Designing a minibinder against an MmcB-related protein

How can a helical binder cover a surface that mixes oily side chains, charged groups and exposed backbone? Nonpolar groups favor burial, while polar groups need new partners when they give up water. This is the problem posed by a site built largely from strands on the DNA repair protein MmcB-related protein from Alphaproteobacteria.

The target sequence is: MEQSRNIVTEEVSRGVCRLLVNMGLAVLSEFKLGNGRRMDVMGLDPKGRFTGVEIKSGAADFKADGKWPEYLPYCDAFYFAVRADFPRELLPEGCGIIVADVWDGAILRPAPPSSHAASLNGSRRRAQTIAFARAAAMRLSDP

The starting design is a minibinder of 85 residues: MRHPLVQEYEEKLAEELKKLLETEQIDEVDKVILDLNKEFRKKIKESGAKDPDLLRVEIIPVTFKLMKPFRKAAKKIKKKLKKKQ

All structures and binding outcomes described here are computational predictions, not measured results.

At the start, binder helices 2 and 3 form the interface. Binder residues D30, I33, L34, T63 and M67 gather around W103, a tryptophan in a target loop. Binder R41 and R56 form salt bridges with target D104, binder V57 and I60 lie against the target's strands, and binder P61 and F64 meet the target stretch from R83 to D85. Each round makes one or more substitutions in the running best, which is at first the starting design.

1. What happens when D51N, I59V and F64A are made together? The design is superior by the score, and all three substitutions are carried forward. Binder position 51, in a loop, and position 59, in helix 3, have no lasting contact with the target before or after. F64, also in helix 3, rests against target R83 and D85, and alanine gives up that contact. A large aromatic ring may be a poor neighbor for these charged residues, but the gain cannot be assigned to any one substitution.

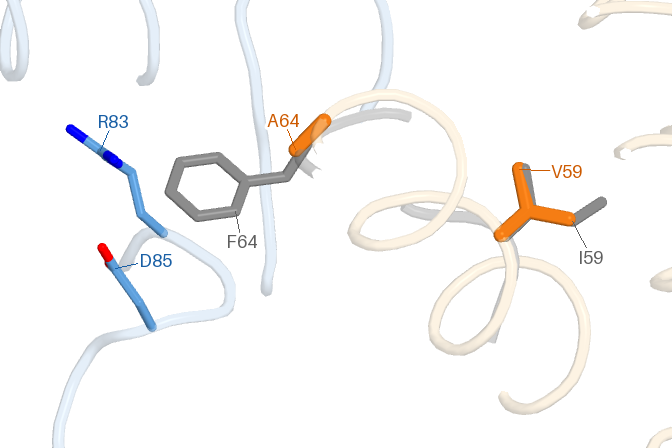
F64A and I59V are shown with target R83 and D85, with old side chains in gray, new ones in orange and target residues in blue. Dashes in these pictures mark polar contacts in a single prediction; a bond that most other predictions lack is treated as absent in the text.

2. How does P61E, in helix 3, fare? The modelled interface improves, and E61 joins the running best. The proline sits against target A84, whereas the glutamate forms a salt bridge with target R88. Nearby, binder I60 gains contact with target D104 and A106 while leaving D101, and binder L34 and D53 lose their packing against target R18 and I107, respectively. The charge pair is a plausible source of the gain, but so is removing a proline, which lacks the backbone hydrogen bond donor that a helix uses.

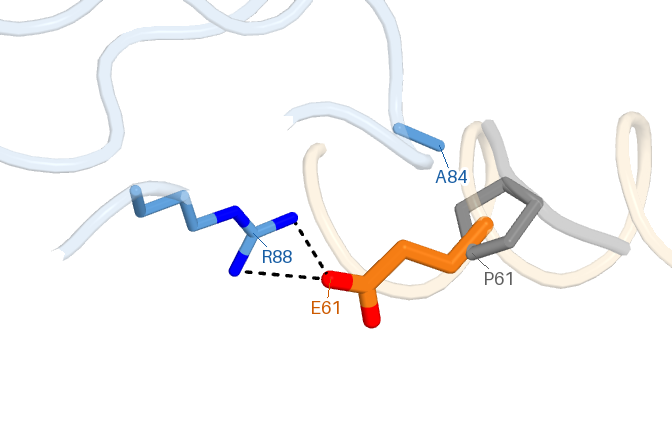
P61E is shown with target A84 and R88.

3. What does I33P do in helix 2? It is expected to hurt, so the running best keeps I33. Proline still touches target W103, as isoleucine does, but binder D30 now hydrogen bonds to that tryptophan through its backbone in place of the earlier bond. The proline probably distorts the helix where it meets the ring.

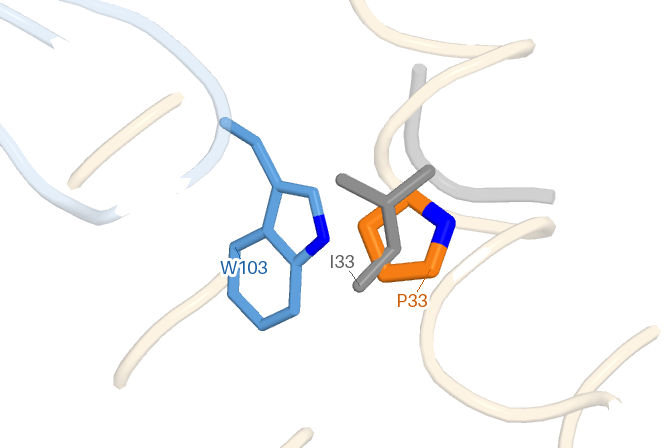
I33P is shown with target W103.

4. And if I33P is combined with L34E and A64G? This design is inferior by the score and is set aside. Binder P33 and E34 both stay against target W103, although E34 brings a charge to a largely nonpolar ring. In helix 3, G64 loses a faint contact with target A84. Binder D30 again switches to a backbone hydrogen bond, I60 leaves target A106, and R41 comes close to the similarly positive target R18. Proline and glycine both tend to destabilize helices, which may underlie these shifts, though the three effects cannot be separated.

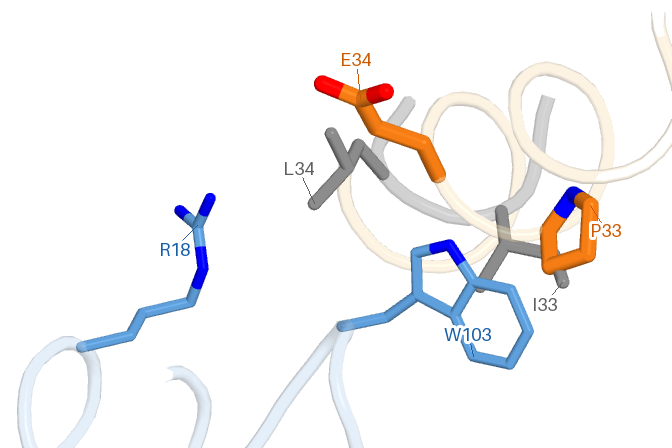
L34E and I33P are shown with target R18 and W103.

5. What comes of R41E, D53R and R56K? The score is essentially unchanged, and the running best stays. In helix 2, E41 turns a salt bridge with target D104 into a meeting of negative charges. In helix 3, K56 preserves the arginine's bridge to target D104 and its contacts with G105 and A106. Binder R53 reaches further than the aspartate, hydrogen bonding to the backbone of target I107 and L108 and lying against I107 and P110. These new contacts may offset the repulsion.

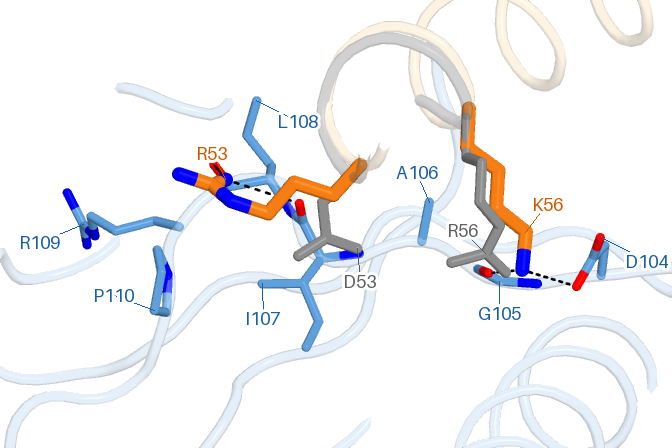
R56K and D53R are shown with the target stretch from D104 to P110.

6. Does D30F, in helix 2, alter the prediction? It makes little difference and is not kept. The aspartate's hydrogen bond to target W103 gives way to a backbone hydrogen bond, while the new ring lies against target V102 and W103. Tryptophan offers both a polar NH group and a broad nonpolar face, so the two ways of meeting it may be worth about the same.

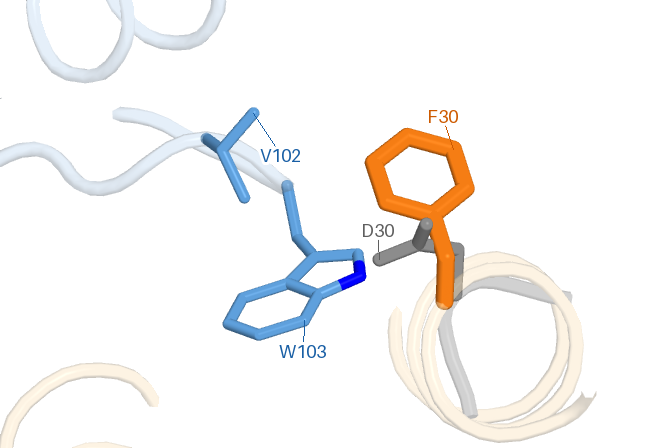
D30F is shown with target V102 and W103.

7. What follows from K12A, Q25E and K84R? The design is about level with the running best, which is retained. Binder position 12 lies in helix 1 and positions 25 and 84 lie in loops. None engages the target steadily with either side chain, which is probably why the altered charges matter so little.

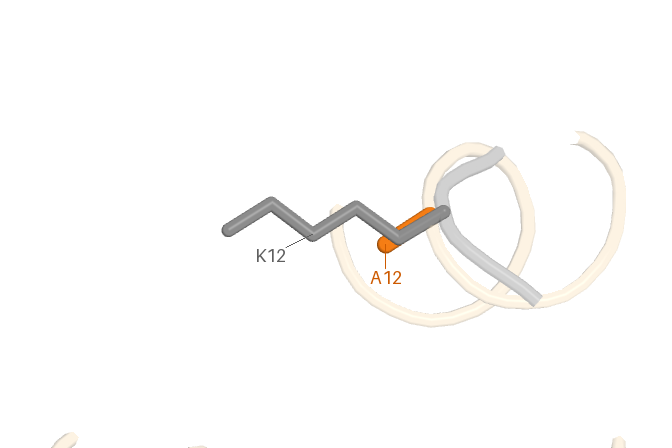
K12A is shown, with no target residue close enough to be drawn.

8. How does the design respond to I33L, R41T and M67P? The modelled interface deteriorates, and the substitutions are dropped. Binder L33 maintains contact with target W103, but the short, neutral T41 only grazes target D104, and P67 loses the methionine's contact with W103. New contacts appear, from binder L34 to target R18 and from binder N37 and L66 to target W103, without making up the difference. The lost salt bridge and a proline within helix 3 are both reasonable suspects.

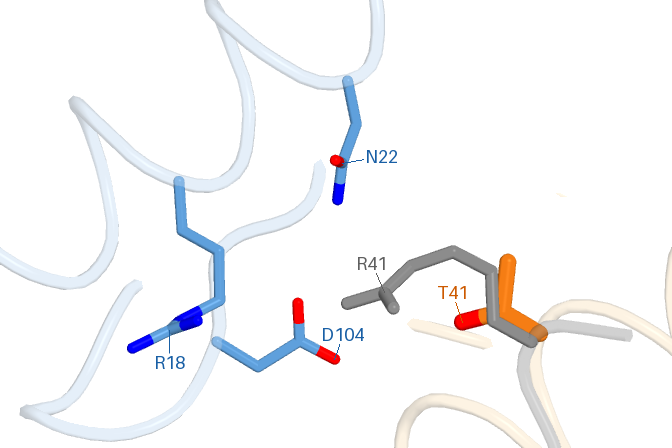
R41T is shown with target R18, N22 and D104.

9. Where do R56L, E58N and R71N, all in helix 3, leave the design? It scores about the same, so none is adopted. Binder L56 gives up the salt bridge to target D104 and the hydrogen bond to the G105 backbone, and binder L54 slips off target L108. However, binder R41 picks up a hydrogen bond to that same G105 backbone, suggesting that one arginine can cover for the other. Position 58 has no regular target partner either way, and N71 loses only a glancing contact with target W103.

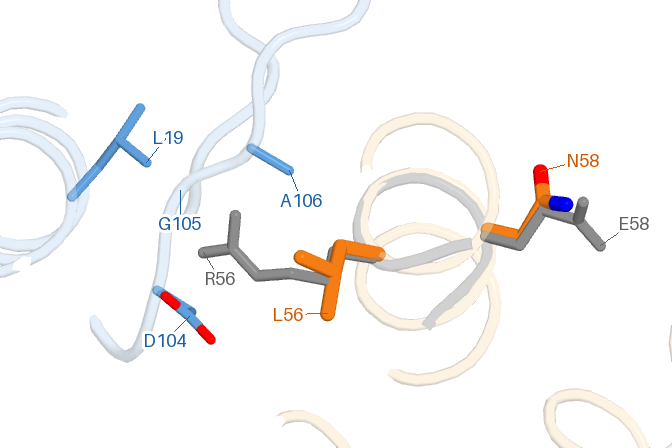
R56L and E58N are shown with target L19, D104, G105 and A106.

10. What is the effect of R41H, E61M and M67Q? Together they are expected neither to help nor to hurt, and the running best stands. Binder H41 replaces the salt bridge to target D104 with a hydrogen bond, and Q67 lies against target W103 as methionine does. M61 loses the bridge to target R88 and only brushes R88 and A84. That this is tolerated suggests that some of the gain in round 2 comes from removing proline, although the accompanying substitutions could mask a cost.

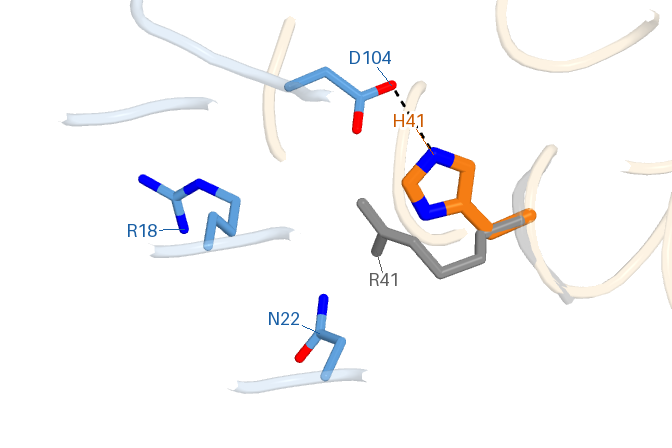
R41H is shown with target R18, N22 and D104.

11. How about L54K, in helix 3? The score holds steady, and leucine is retained. Binder L54 makes a nonpolar contact with target L108, while lysine finds no stable partner. This contact, which also disappears without an overall penalty in round 9, seems to contribute little by itself.

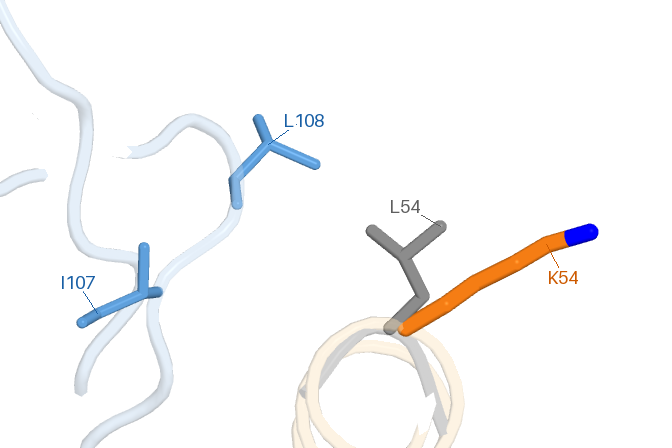
L54K is shown with target I107 and L108.

12. What do E10K, I26V and K50E bring? They leave the score much as it is and are not carried forward. These binder positions lie in helix 1, helix 2 and a loop, respectively, and none has a persistent target contact before or after. Even charge reversals appear to be tolerated away from the interface.

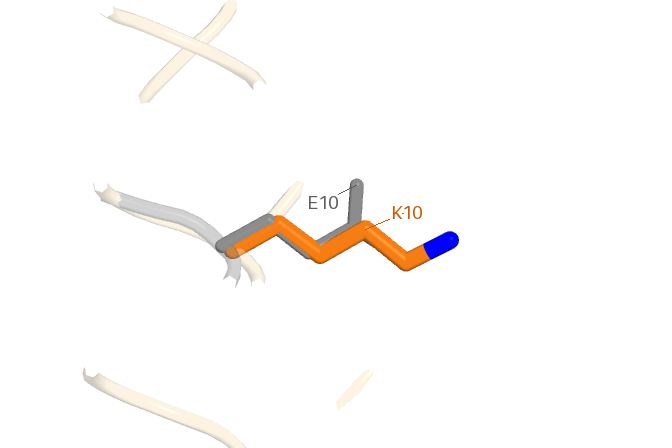
E10K is shown, with no target residue near enough to appear.

13. Does R71M, in helix 3, change the outcome? The modelled interface is about as good as before, so the running best remains. The arginine only skims target W103, and methionine makes no lasting contact despite its nonpolar character. Elsewhere, binder D53 settles against target I107, with no evident benefit.

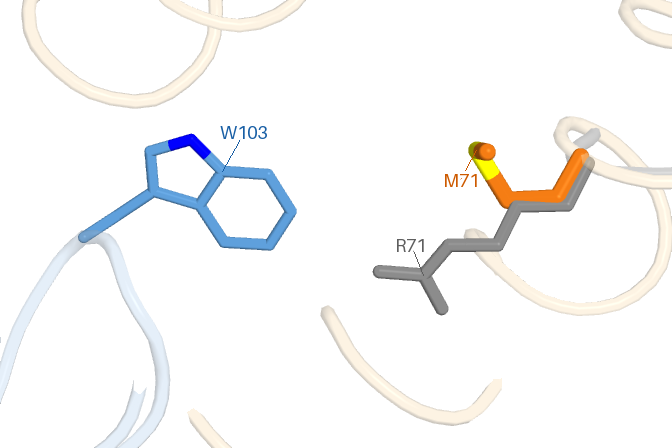
R71M is shown with target W103.

14. What results from combining R41E, L54V and E61M? By the score the design is inferior, and it is discarded. Binder E41 loses target D104, V54 no longer reaches target L108, and M61 exchanges the salt bridge with target R88 for contact with A84. Both R41E and E61M appear in earlier combinations with no net effect, and the L108 contact is dispensable in round 11. The losses may therefore add up, especially without the new contacts that R53 supplies in round 5.

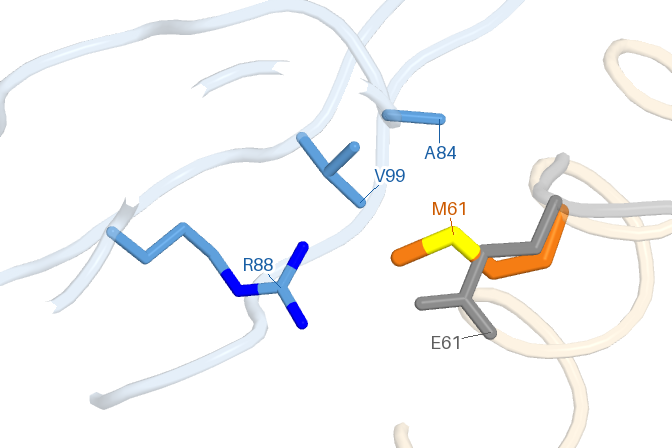
E61M is shown with target A84, R88 and V99.

15. How does R56H perform on its own? It is roughly equal by the score, and R56 stays. Histidine hydrogen bonds to target D104 in place of the salt bridge and remains against target A106. It lets go of the target G105 backbone, which binder R41 takes up, just as in round 9. This supports the idea that the two arginines have overlapping roles.

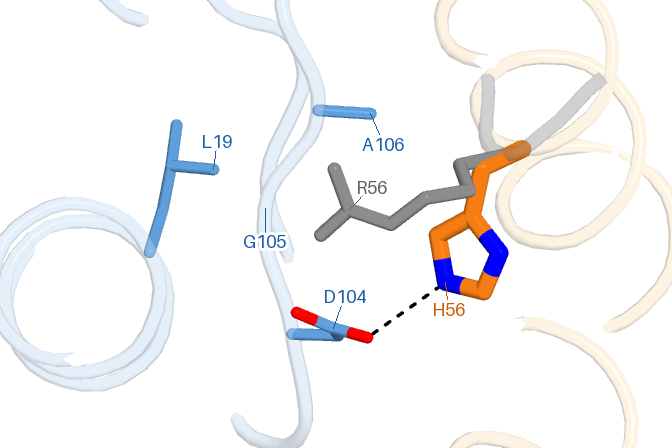
R56H is shown with target L19, D104, G105 and A106.

16. What about R71Q? No appreciable change is predicted, and the substitution is left behind. Glutamine removes the positive charge and the faint contact with target W103. Asparagine and methionine behave similarly here, so binder position 71 probably lies beyond the useful edge of the interface.

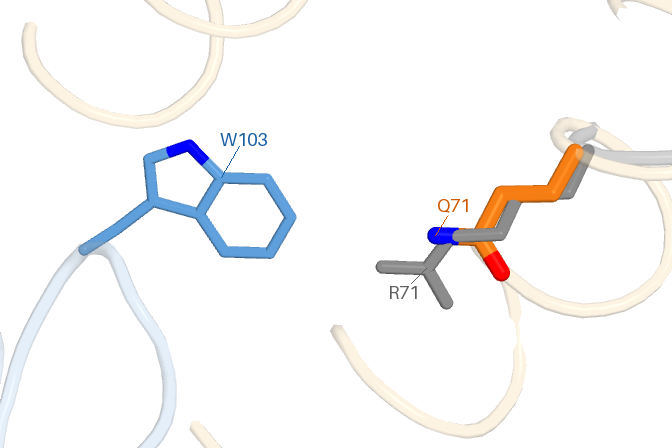
R71Q is shown with target W103.

17. What happens with V57W, in helix 3? The modelled interface deteriorates sharply, and valine is kept. Binder V57 fits against V99, A106 and L108, a nonpolar patch on the target's strands. Tryptophan still touches target V99 and L108, but leaves A106 and reaches R88. The salt bridge from binder E61 to target R88 disappears, as does the contact of binder L54 with target L108. New packing of binder L34 and D53 against target R18 and I107 does not compensate. The ring is probably too large for this space and disturbs its neighbors.

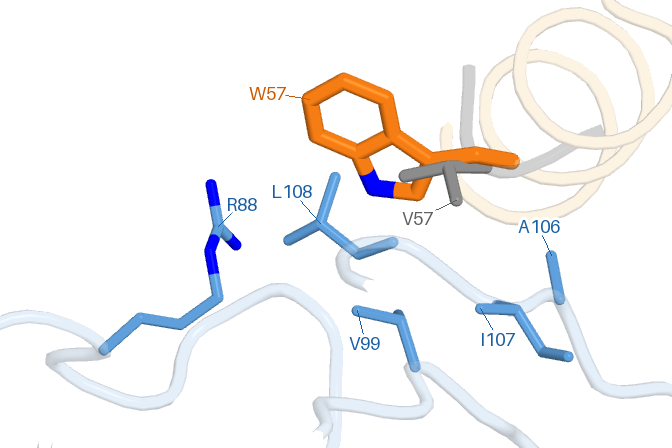
V57W is shown with target R88, V99, A106, I107 and L108.

The overall best is the design from round 2, carrying D51N, I59V, P61E and F64A. It is far superior to the start by the score, and its interface is predicted with confidence.

Its sequence is: MRHPLVQEYEEKLAEELKKLLETEQIDEVDKVILDLNKEFRKKIKESGAKNPDLLRVEVIEVTAKLMKPFRKAAKKIKKKLKKKQ

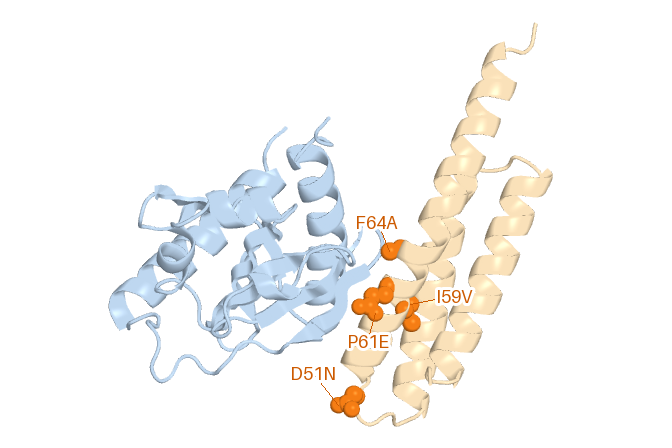
The final complex is shown with the target in pale blue, the binder in pale orange and the side chains that differ from the start as orange spheres.

What, then, does this target want from a binder? The predictions favor compact nonpolar side chains against its strands: binder V57 on target V99, A106 and L108, with I60 alongside, though I60 is never varied. Around target W103, the favored design places binder I33, L34, T63 and M67, whose nonpolar surfaces suit the ring. Binder position 30 can meet the same tryptophan with either aspartate or phenylalanine.

Among the polar contacts, the predictions favor glutamate over proline at binder position 61, facing target R88, and a positive or hydrogen-bonding partner for target D104. Binder R41 and R56 share that task, and either can be replaced in some settings. Alanine at binder position 64 is favored as part of a group of substitutions. The things to avoid are a bulky ring at position 57, proline in the contacting helices, and combinations that strip away several interface contacts without supplying new ones.